Biochemist: The target is 2-keto-4-pentenoate hydratase from Pseudonocardiaceae: MTHVAEKTTPRGYRLSAPGGPVVAVHSDALVTSPVPLAAVSAARLRPSVAVLLGRELAAGAPPGAVERAIGAAFVAVEVSDPDGGPARFVLGERAVELPLGGPLTLWQTGTDAEVTQPESFGDLVTRVGAAAGEAGGLPPGAIVLVGPIRPGAGLPARPGTVQLWGPGFATVIVAITSGEEAGA

The starting minibinder is: HAKKTFIENLHYILDKVMPSEEEAKKMGPAELKERLKYAEKFVEEFGPTLSKEMRLILLKILRDNFAPYFEQ

Predicted starting complex, target first:
């Protein structure tokens, strides 16, 4: 008898910090701009990178195999609330070349608020391999969300615009909105 | 409602057309070639839901995963 609680096939995997847990990412975690906030929100914004596998990646694969399995990469803005709810991610719409060549900066437009995430291709490769190990292998097309290399508070999410920028990719602009009124 | 991301559309297509590892192990080269033709046709029919760049990425993924059966 099949349990009602049995999970559906995940859309990908997330590793939010070096050595941290790998969790499944479901389809409702991948969102587009604008990103609405709940009326009372403690959400934070963090830079991230998403890796799309072009090949199957076995658990325990050596770093060279992990590198060869990367089919495409995207920069991303992670939206997470420490008080509840799963993280949401806005991916840049253009693939980027790896290595990025420098840190990712997320800036709240018109303010002095920003966070910078160092980028390390070696750390990215290690994290993608760790995701495959935790998952027991990853199929082609899997997406691995590699969170910030240095976990931190992130930017407080506020209505307005944030910009994700750095070397090697076009700036990604994400709008954050106040919670929307319910329809009818 | 919330608009589907290109990654969600890509995953939907791959889920429909890519054989599982276990299925692929049971298929001979001719069956895999036919499966790839089907997959490419499916991508063409879903093309309007993906940008050109994402469609090329998807086609590359498909072909790369079938390539060992064509490069003997």
């Amino acid at each position: 008898m099949t349990h009602v609680a049995e999970k559906t096939t995940p859309r990908g995997y997330r590793l939010s910090a070096p050595g941290g847990p790998v969790v499944a990412v479901h389809s409702d975690a991948l969102v587009t701009s604008p990103v609405p906030l709940a009326a009372v929100s403690a959400a934070r914004l963090r830079p991230s990178v998403a890796v799309l596998l072009g090949r199957e990646l076995a658990a325990g694969a050596p770093p060279g195999a992990v590198e060869r399995a990367i089919g495409a990469a995207f920069v991303a803005v992670e939206v997470s609330d420490p008080d509840g709810g799963p993280a949401r991610f806005v991916l840049g719409e253009r693939a980027v070349e790896l290595p990025l060549g420098g840190p990712l900066t997320l800036w709240q437009t018109g303010t002095d608020a920003e966070v910078t995430q160092p980028e390390s291709f070696g750390d990215l490769v290690t994290r993608v391999g760790a995701a495959a190990g935790e998952a027991g292998g990853l199929p082609p097309g899997a997406i691995v969300l590699v969170g910030p290399i240095r976990p931190g508070a992130g930017l407080p999410a506020r209505p307005g615009t944030v910009q994700l920028w750095g070397p090697g990719f076009a700036t990604v602009i994400v709008a954050i909105t106040s919670g929307e009124e319910a329809g009818a | 409602h919330a608009k589907k991301t290109f990654i969600e559309n890509l995953h939907y297509i791959l889920d429909k057309v890519m054989p599982s590892e276990e299925e692929a192990k049971k298929m001979g080269p001719a069956e895999l070639k036919e499966r790839l033709k089907y997959a490419e046709k499916f991508v063409e029919e879903f093309g309007p839901t993906l940008s050109k760049e994402m469609r090329l990425i998807l086609l590359k993924i498909l072909r790369d995963n079938f390539a060992p059966y064509f490069e003997q």

Structural biologist: All structures and outcomes here are computed, with no experimental confirmation.

Biochemist: Met54, in the binder's fourth helix, rests against target Phe74. Is Met54 to His predicted to bind worse than the starting design?

Structural biologist: No, better, and it becomes the reference for comparison. His54 trades that contact for a hydrogen bond to the backbone of target Glu93, which may anchor the helix more precisely. Packing along the binder's first helix also shifts.

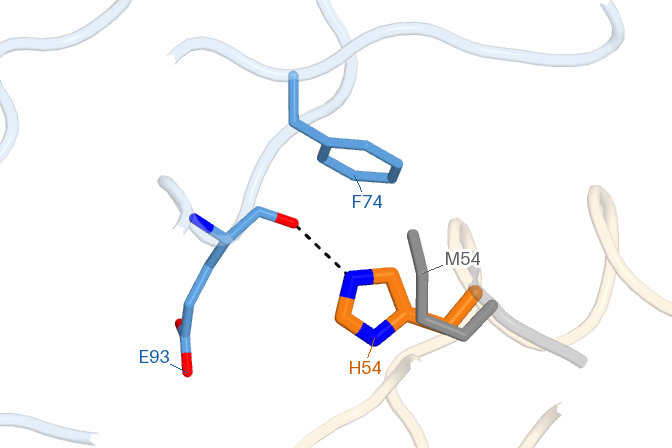
Met54 to His near target Phe74 and Glu93, with the old side chain gray, the new one orange and target residues blue. In every panel, a dashed line is a polar contact in that particular model; the discussion ignores those that don't recur across predictions.

Biochemist: Binder Pro68, further along the fourth helix, has no steady target contact. Should Pro68 to Asp count as a predicted gain in binding?

Structural biologist: Yes, a large one, and we carry it forward. Asp68 forms a salt bridge with target Arg55. Removing proline may also steady the helix.

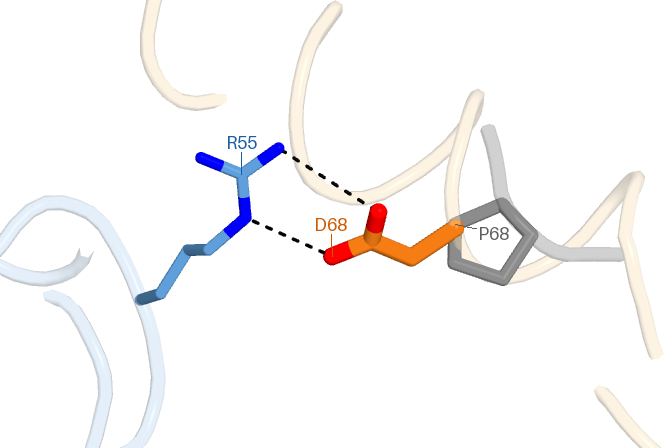
Pro68 to Asp beside target Arg55.

Biochemist: His11, in the binder's first helix, touches target Arg11 and hydrogen-bonds to the backbone of target Gly141. Would His11 to Phe make a stronger or weaker binder?

Structural biologist: Much weaker, by prediction, with no reliable bound arrangement. Phenylalanine's ring cannot supply that hydrogen bond, which probably explains it.

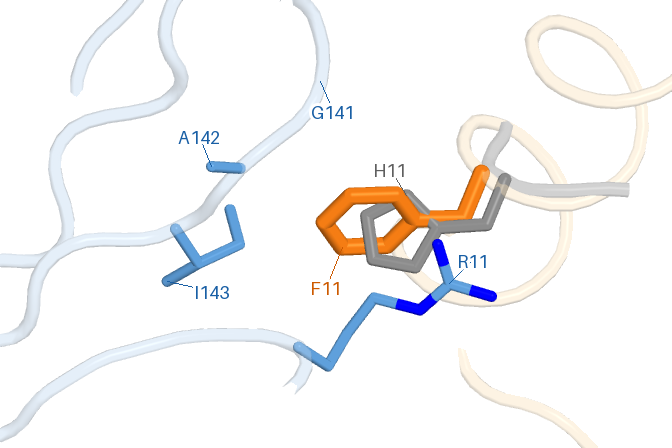
His11 to Phe near target Arg11, Gly141 and Ile143.

Biochemist: Binder Ile7 nestles among target Leu30, Leu52, Leu91 and Ile143. True or false: Ile7 to Leu is predicted to bind less tightly than the reference.

Structural biologist: True. Leucine touches the same residues, so the contacts don't explain it. Isoleucine's shape may simply fit this hydrophobic patch better.

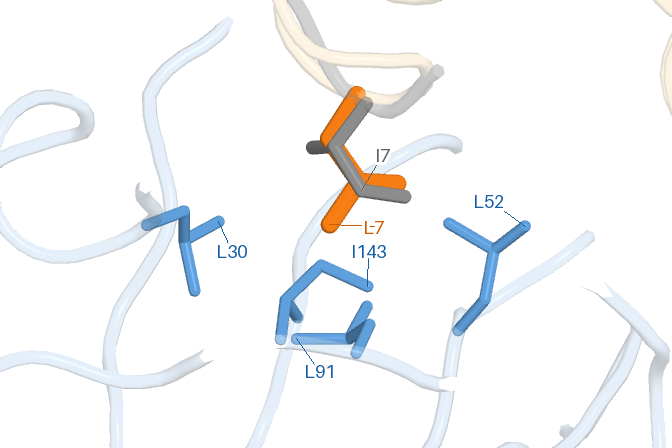
Ile7 to Leu among target Leu30, Leu52, Leu91 and Ile143.

Biochemist: Binder Ile61 lies against target Leu52 and Gly54. Is Ile61 to Pro worse in the predictions?

Structural biologist: Yes, far worse, and its placement becomes uncertain. Proline probably gives up hydrophobic reach while also disrupting the fourth helix.

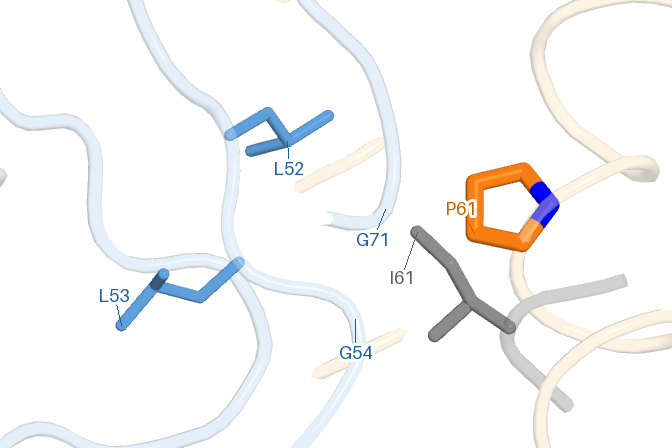
Ile61 to Pro near target Leu52 and Gly54.

Biochemist: Binder Leu10 contacts target Leu52 and Gly141. Is Leu10 to Asn expected to gain binding?

Structural biologist: No, it loses heavily, and no dependable complex emerges. A polar amide is probably a poor partner for the nonpolar side chain of Leu52.

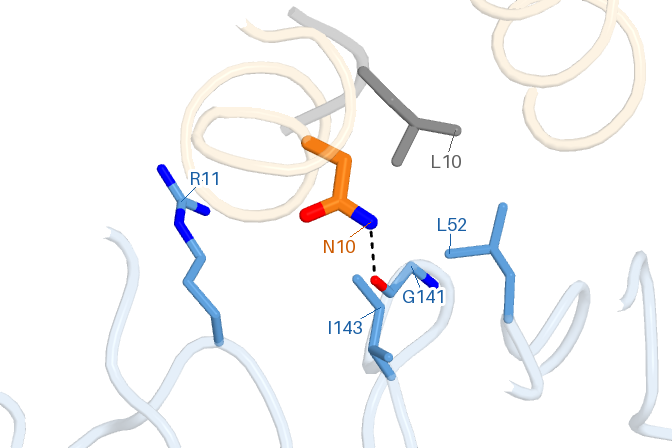
Leu10 to Asn near target Leu52 and Gly141.

Biochemist: Binder Asp64 leans on target Arg55. With Asp64 to Gln, would you expect stronger or weaker binding?

Structural biologist: Weaker, as modelled. Glutamine still touches Arg55 but is neutral, so it likely forfeits some electrostatic attraction.

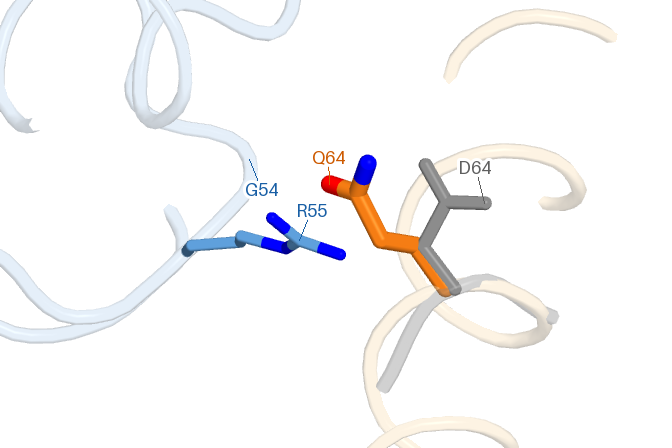
Asp64 to Gln near target Gly54 and Arg55.

Biochemist: Binder Asp68 has its salt bridge to target Arg55. True or false: Asp68 to Glu loosens predicted binding.

Structural biologist: True, so aspartate stays. The bridge survives, though binder Ile7 loses contact with target Leu91. Perhaps the longer, more flexible glutamate holds the binder less precisely.

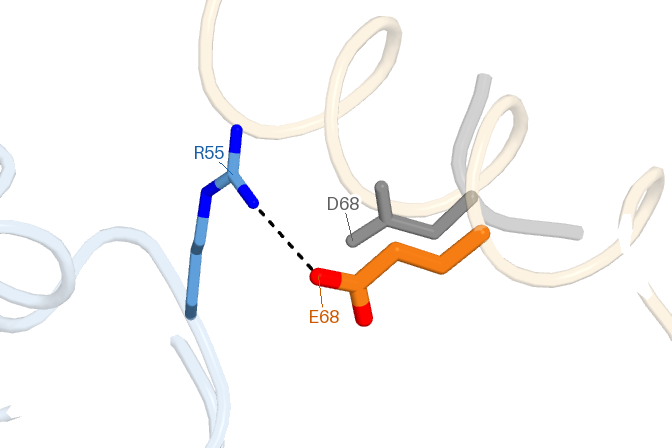
Asp68 to Glu beside target Arg55.

Biochemist: Binder Asn65 hydrogen-bonds to the backbone of target Gly54 and touches target Pro140. Does Asn65 to Lys have worse computed binding?

Structural biologist: Yes, much worse. Lysine keeps the Pro140 contact and forms a salt bridge with target Glu56, but the backbone bond disappears. The new charge pair apparently cannot replace it.

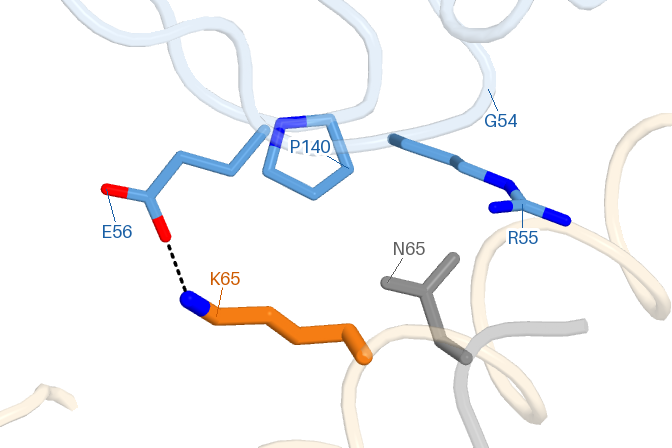
Asn65 to Lys near target Gly54, Glu56 and Pro140.

Biochemist: Binder His11 sits against target Arg11 and bonds to the Gly141 backbone. Would His11 to Asp be a predicted gain?

Structural biologist: No, a large loss, without a trustworthy binding position. Despite the nearby arginine, a negative charge doesn't help. Like phenylalanine, aspartate lacks a side-chain hydrogen-bond donor, which Gly141 probably needs.

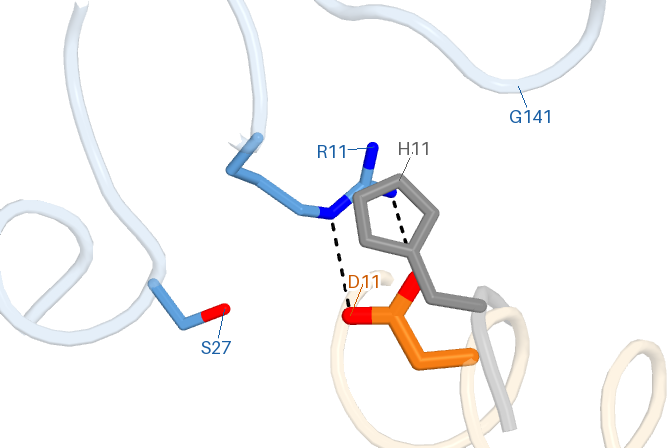
His11 to Asp near target Arg11 and Gly141.

Biochemist: Binder Glu53 lies along target Arg94, forms a salt bridge with it and hydrogen-bonds to the backbone of target Ala95. Is Glu53 to Tyr stronger or weaker?

Structural biologist: Far weaker in the prediction. Tyrosine touches target Glu93 and Arg94, and binder Ser51 gains a hydrogen bond to Glu93. That seems poor compensation for losing both of glutamate's polar links, along with the contact between binder Ile7 and target Leu52.

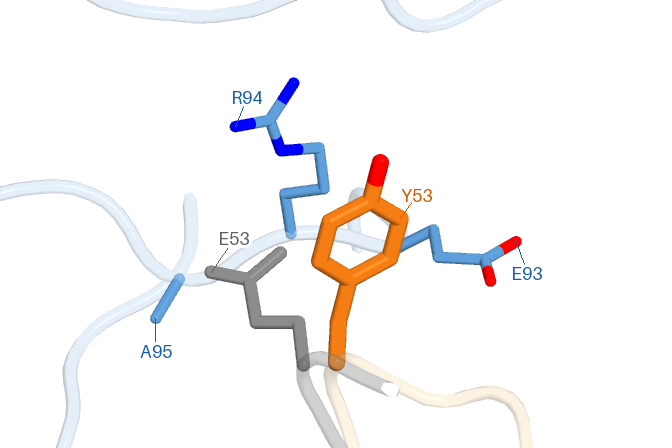
Glu53 to Tyr near target Glu93, Arg94 and Ala95.

Biochemist: Binder Phe6 presses against target Phe74. True or false: Phe6 to Leu is expected to bind less tightly.

Structural biologist: True, by a wide margin, and its docking is uncertain. Leucine is hydrophobic too, but presumably cannot reproduce the broad contact between aromatic rings.

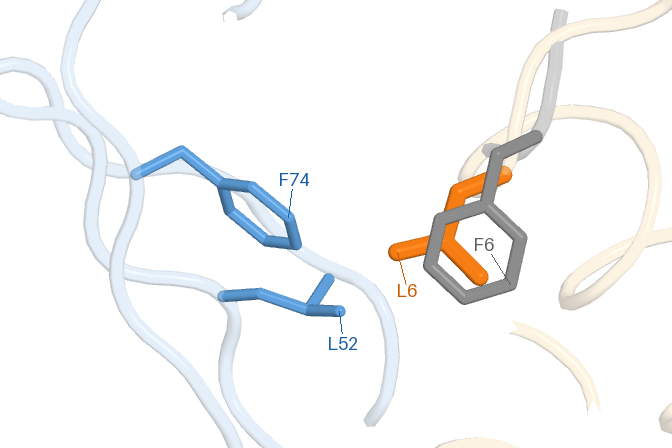
Phe6 to Leu near target Leu52 and Phe74.

Biochemist: Back to binder Ile61, against target Leu52 and Gly54. Is Ile61 to Val predicted to be worse?

Structural biologist: Yes, far worse. Valine keeps Gly54 but no longer reaches Leu52. Together with the proline variant, that suggests the position needs isoleucine's full length.

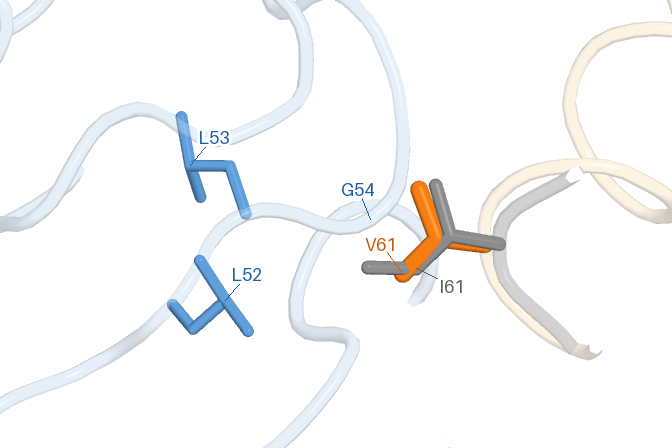
Ile61 to Val near target Leu52 and Gly54.

Biochemist: Binder Ile57 covers target Ala72. Should we expect Ile57 to Ala to gain binding?

Structural biologist: No, predicted binding drops sharply, with no well-defined complex. Against such a small target residue, the binder probably has to supply the bulk, and alanine would leave a gap.

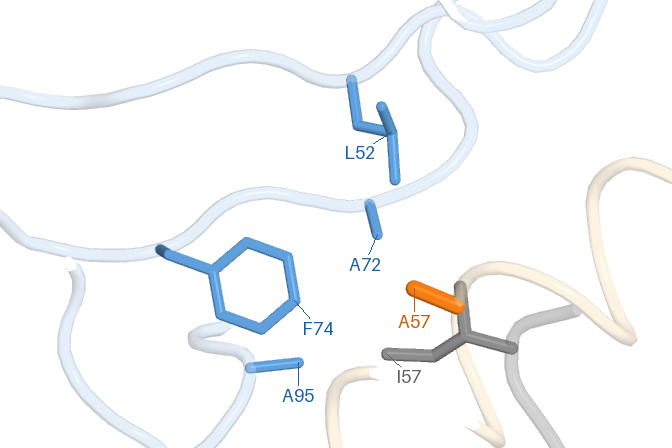
Ile57 to Ala near target Ala72 and Phe74.

Biochemist: Binder Leu14 only grazes target Pro140 and Gly141. Would Leu14 to Val be stronger or weaker?

Structural biologist: Much weaker, as computed. Valine brushes target Arg11 and Pro140, and such faint contacts don't explain the drop. Branching next to the backbone may unsettle the first helix or its packing within the binder.

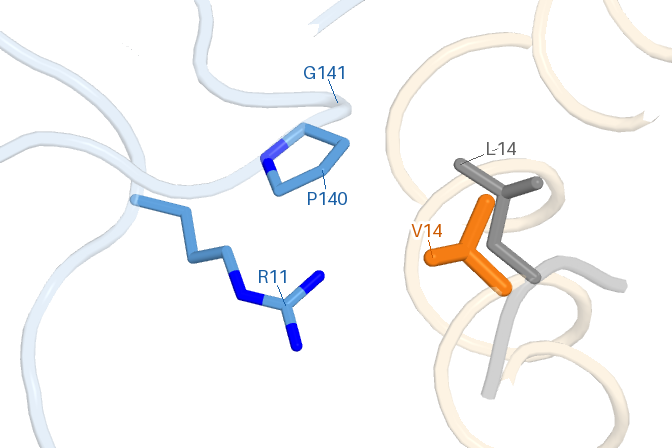
Leu14 to Val near target Arg11, Pro140 and Gly141.

Biochemist: Lys3, early in the binder's first helix, makes only glancing contact with target Thr32. True or false: Lys3 to Met weakens predicted binding.

Structural biologist: False; it binds more tightly in the model and becomes the reference. Met3 settles against target Phe74, Leu91 and Glu93, where a flexible nonpolar chain plausibly suits the first two. The helix's other contacts rearrange: binder Ala2, Lys4 and Leu14 gain target Glu93, Leu30 and Arg11 respectively, while binder Thr5 leaves target Val31 and binder Ile7 leaves target Leu30 and Leu52.

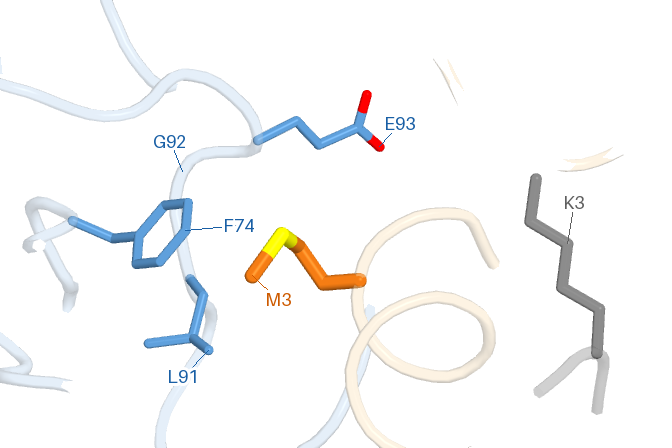
Lys3 to Met near target Phe74, Leu91 and Glu93, with the old binder laid onto the new pose.

Biochemist: In this reference, binder His11 touches target Arg11 and Gly141, still bonding to the latter's backbone. Is His11 to Phe predicted to be worse here?

Structural biologist: Yes, far worse. This time the ring has a defined place against both residues, but the hydrogen bond is gone and several contacts elsewhere shift. Packing alone appears insufficient.

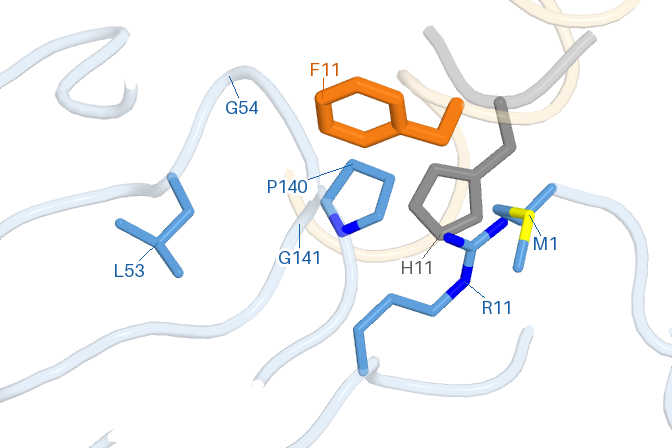
His11 to Phe near target Arg11 and Gly141, with the old binder laid onto the new pose.

Biochemist: Binder Leu14 now touches target Arg11 and Pro140, and its backbone hydrogen-bonds to that arginine. Is Leu14 to Ile a predicted gain?

Structural biologist: No, it loses binding. Isoleucine retains only the Pro140 contact. Like valine, it branches next to the backbone, which may be what this position tolerates poorly.

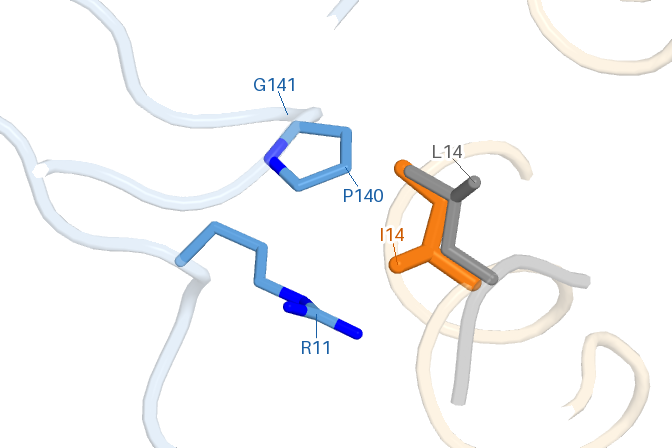
Leu14 to Ile near target Arg11, Pro140 and Gly141.

Biochemist: Which design is best overall?

Structural biologist: The one combining Met54 to His, Pro68 to Asp and Lys3 to Met. Its predicted binding is far better than the starting design's, with a confidently modelled interface: HAMKTFIENLHYILDKVMPSEEEAKKMGPAELKERLKYAEKFVEEFGPTLSKEHRLILLKILRDNFADYFEQ

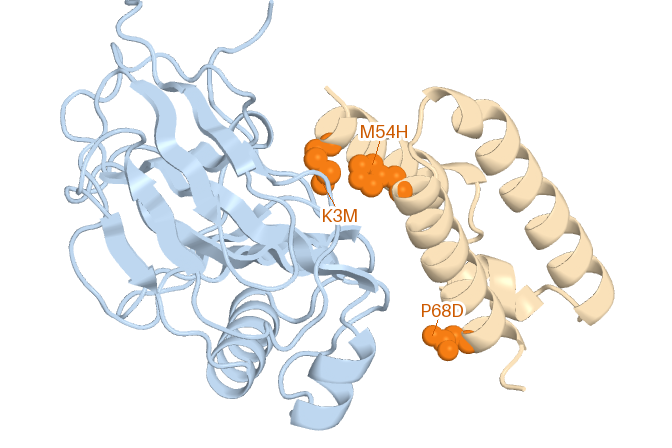
The final complex, with the target pale blue, the binder pale orange and side chains that differ from the start as orange spheres.

Biochemist: So what does this target want from a binder?

Structural biologist: The predictions favor closely fitted hydrophobic side chains on the first and fourth helices. Binder Met3, Phe6, Ile7, Leu10, Ile57 and Ile61 cover the target's strand surface around Leu52, Ala72, Phe74, Leu91 and Ile143, while binder Leu14 lies against target Arg11 and Pro140.

They also favor polar groups that bond to the target's backbone: binder His11 to Gly141, Glu53 to Ala95, His54 to Glu93 and Asn65 to Gly54. Acidic side chains suit the target's loop arginines, with binder Glu53 at Arg94, and Asp64 and Asp68 at Arg55. Binder Asp15 pairs with target Arg11 too, though no variant tests it.

They argue against shrinking the hydrophobic side chains or making them polar, putting proline in the fourth helix, neutralizing the acids, or giving up the backbone bonds at binder positions 11, 53 and 65. Even conservative mutations lower predicted binding at binder positions 7, 14, 61 and 68, so length and branching seem to matter alongside chemistry.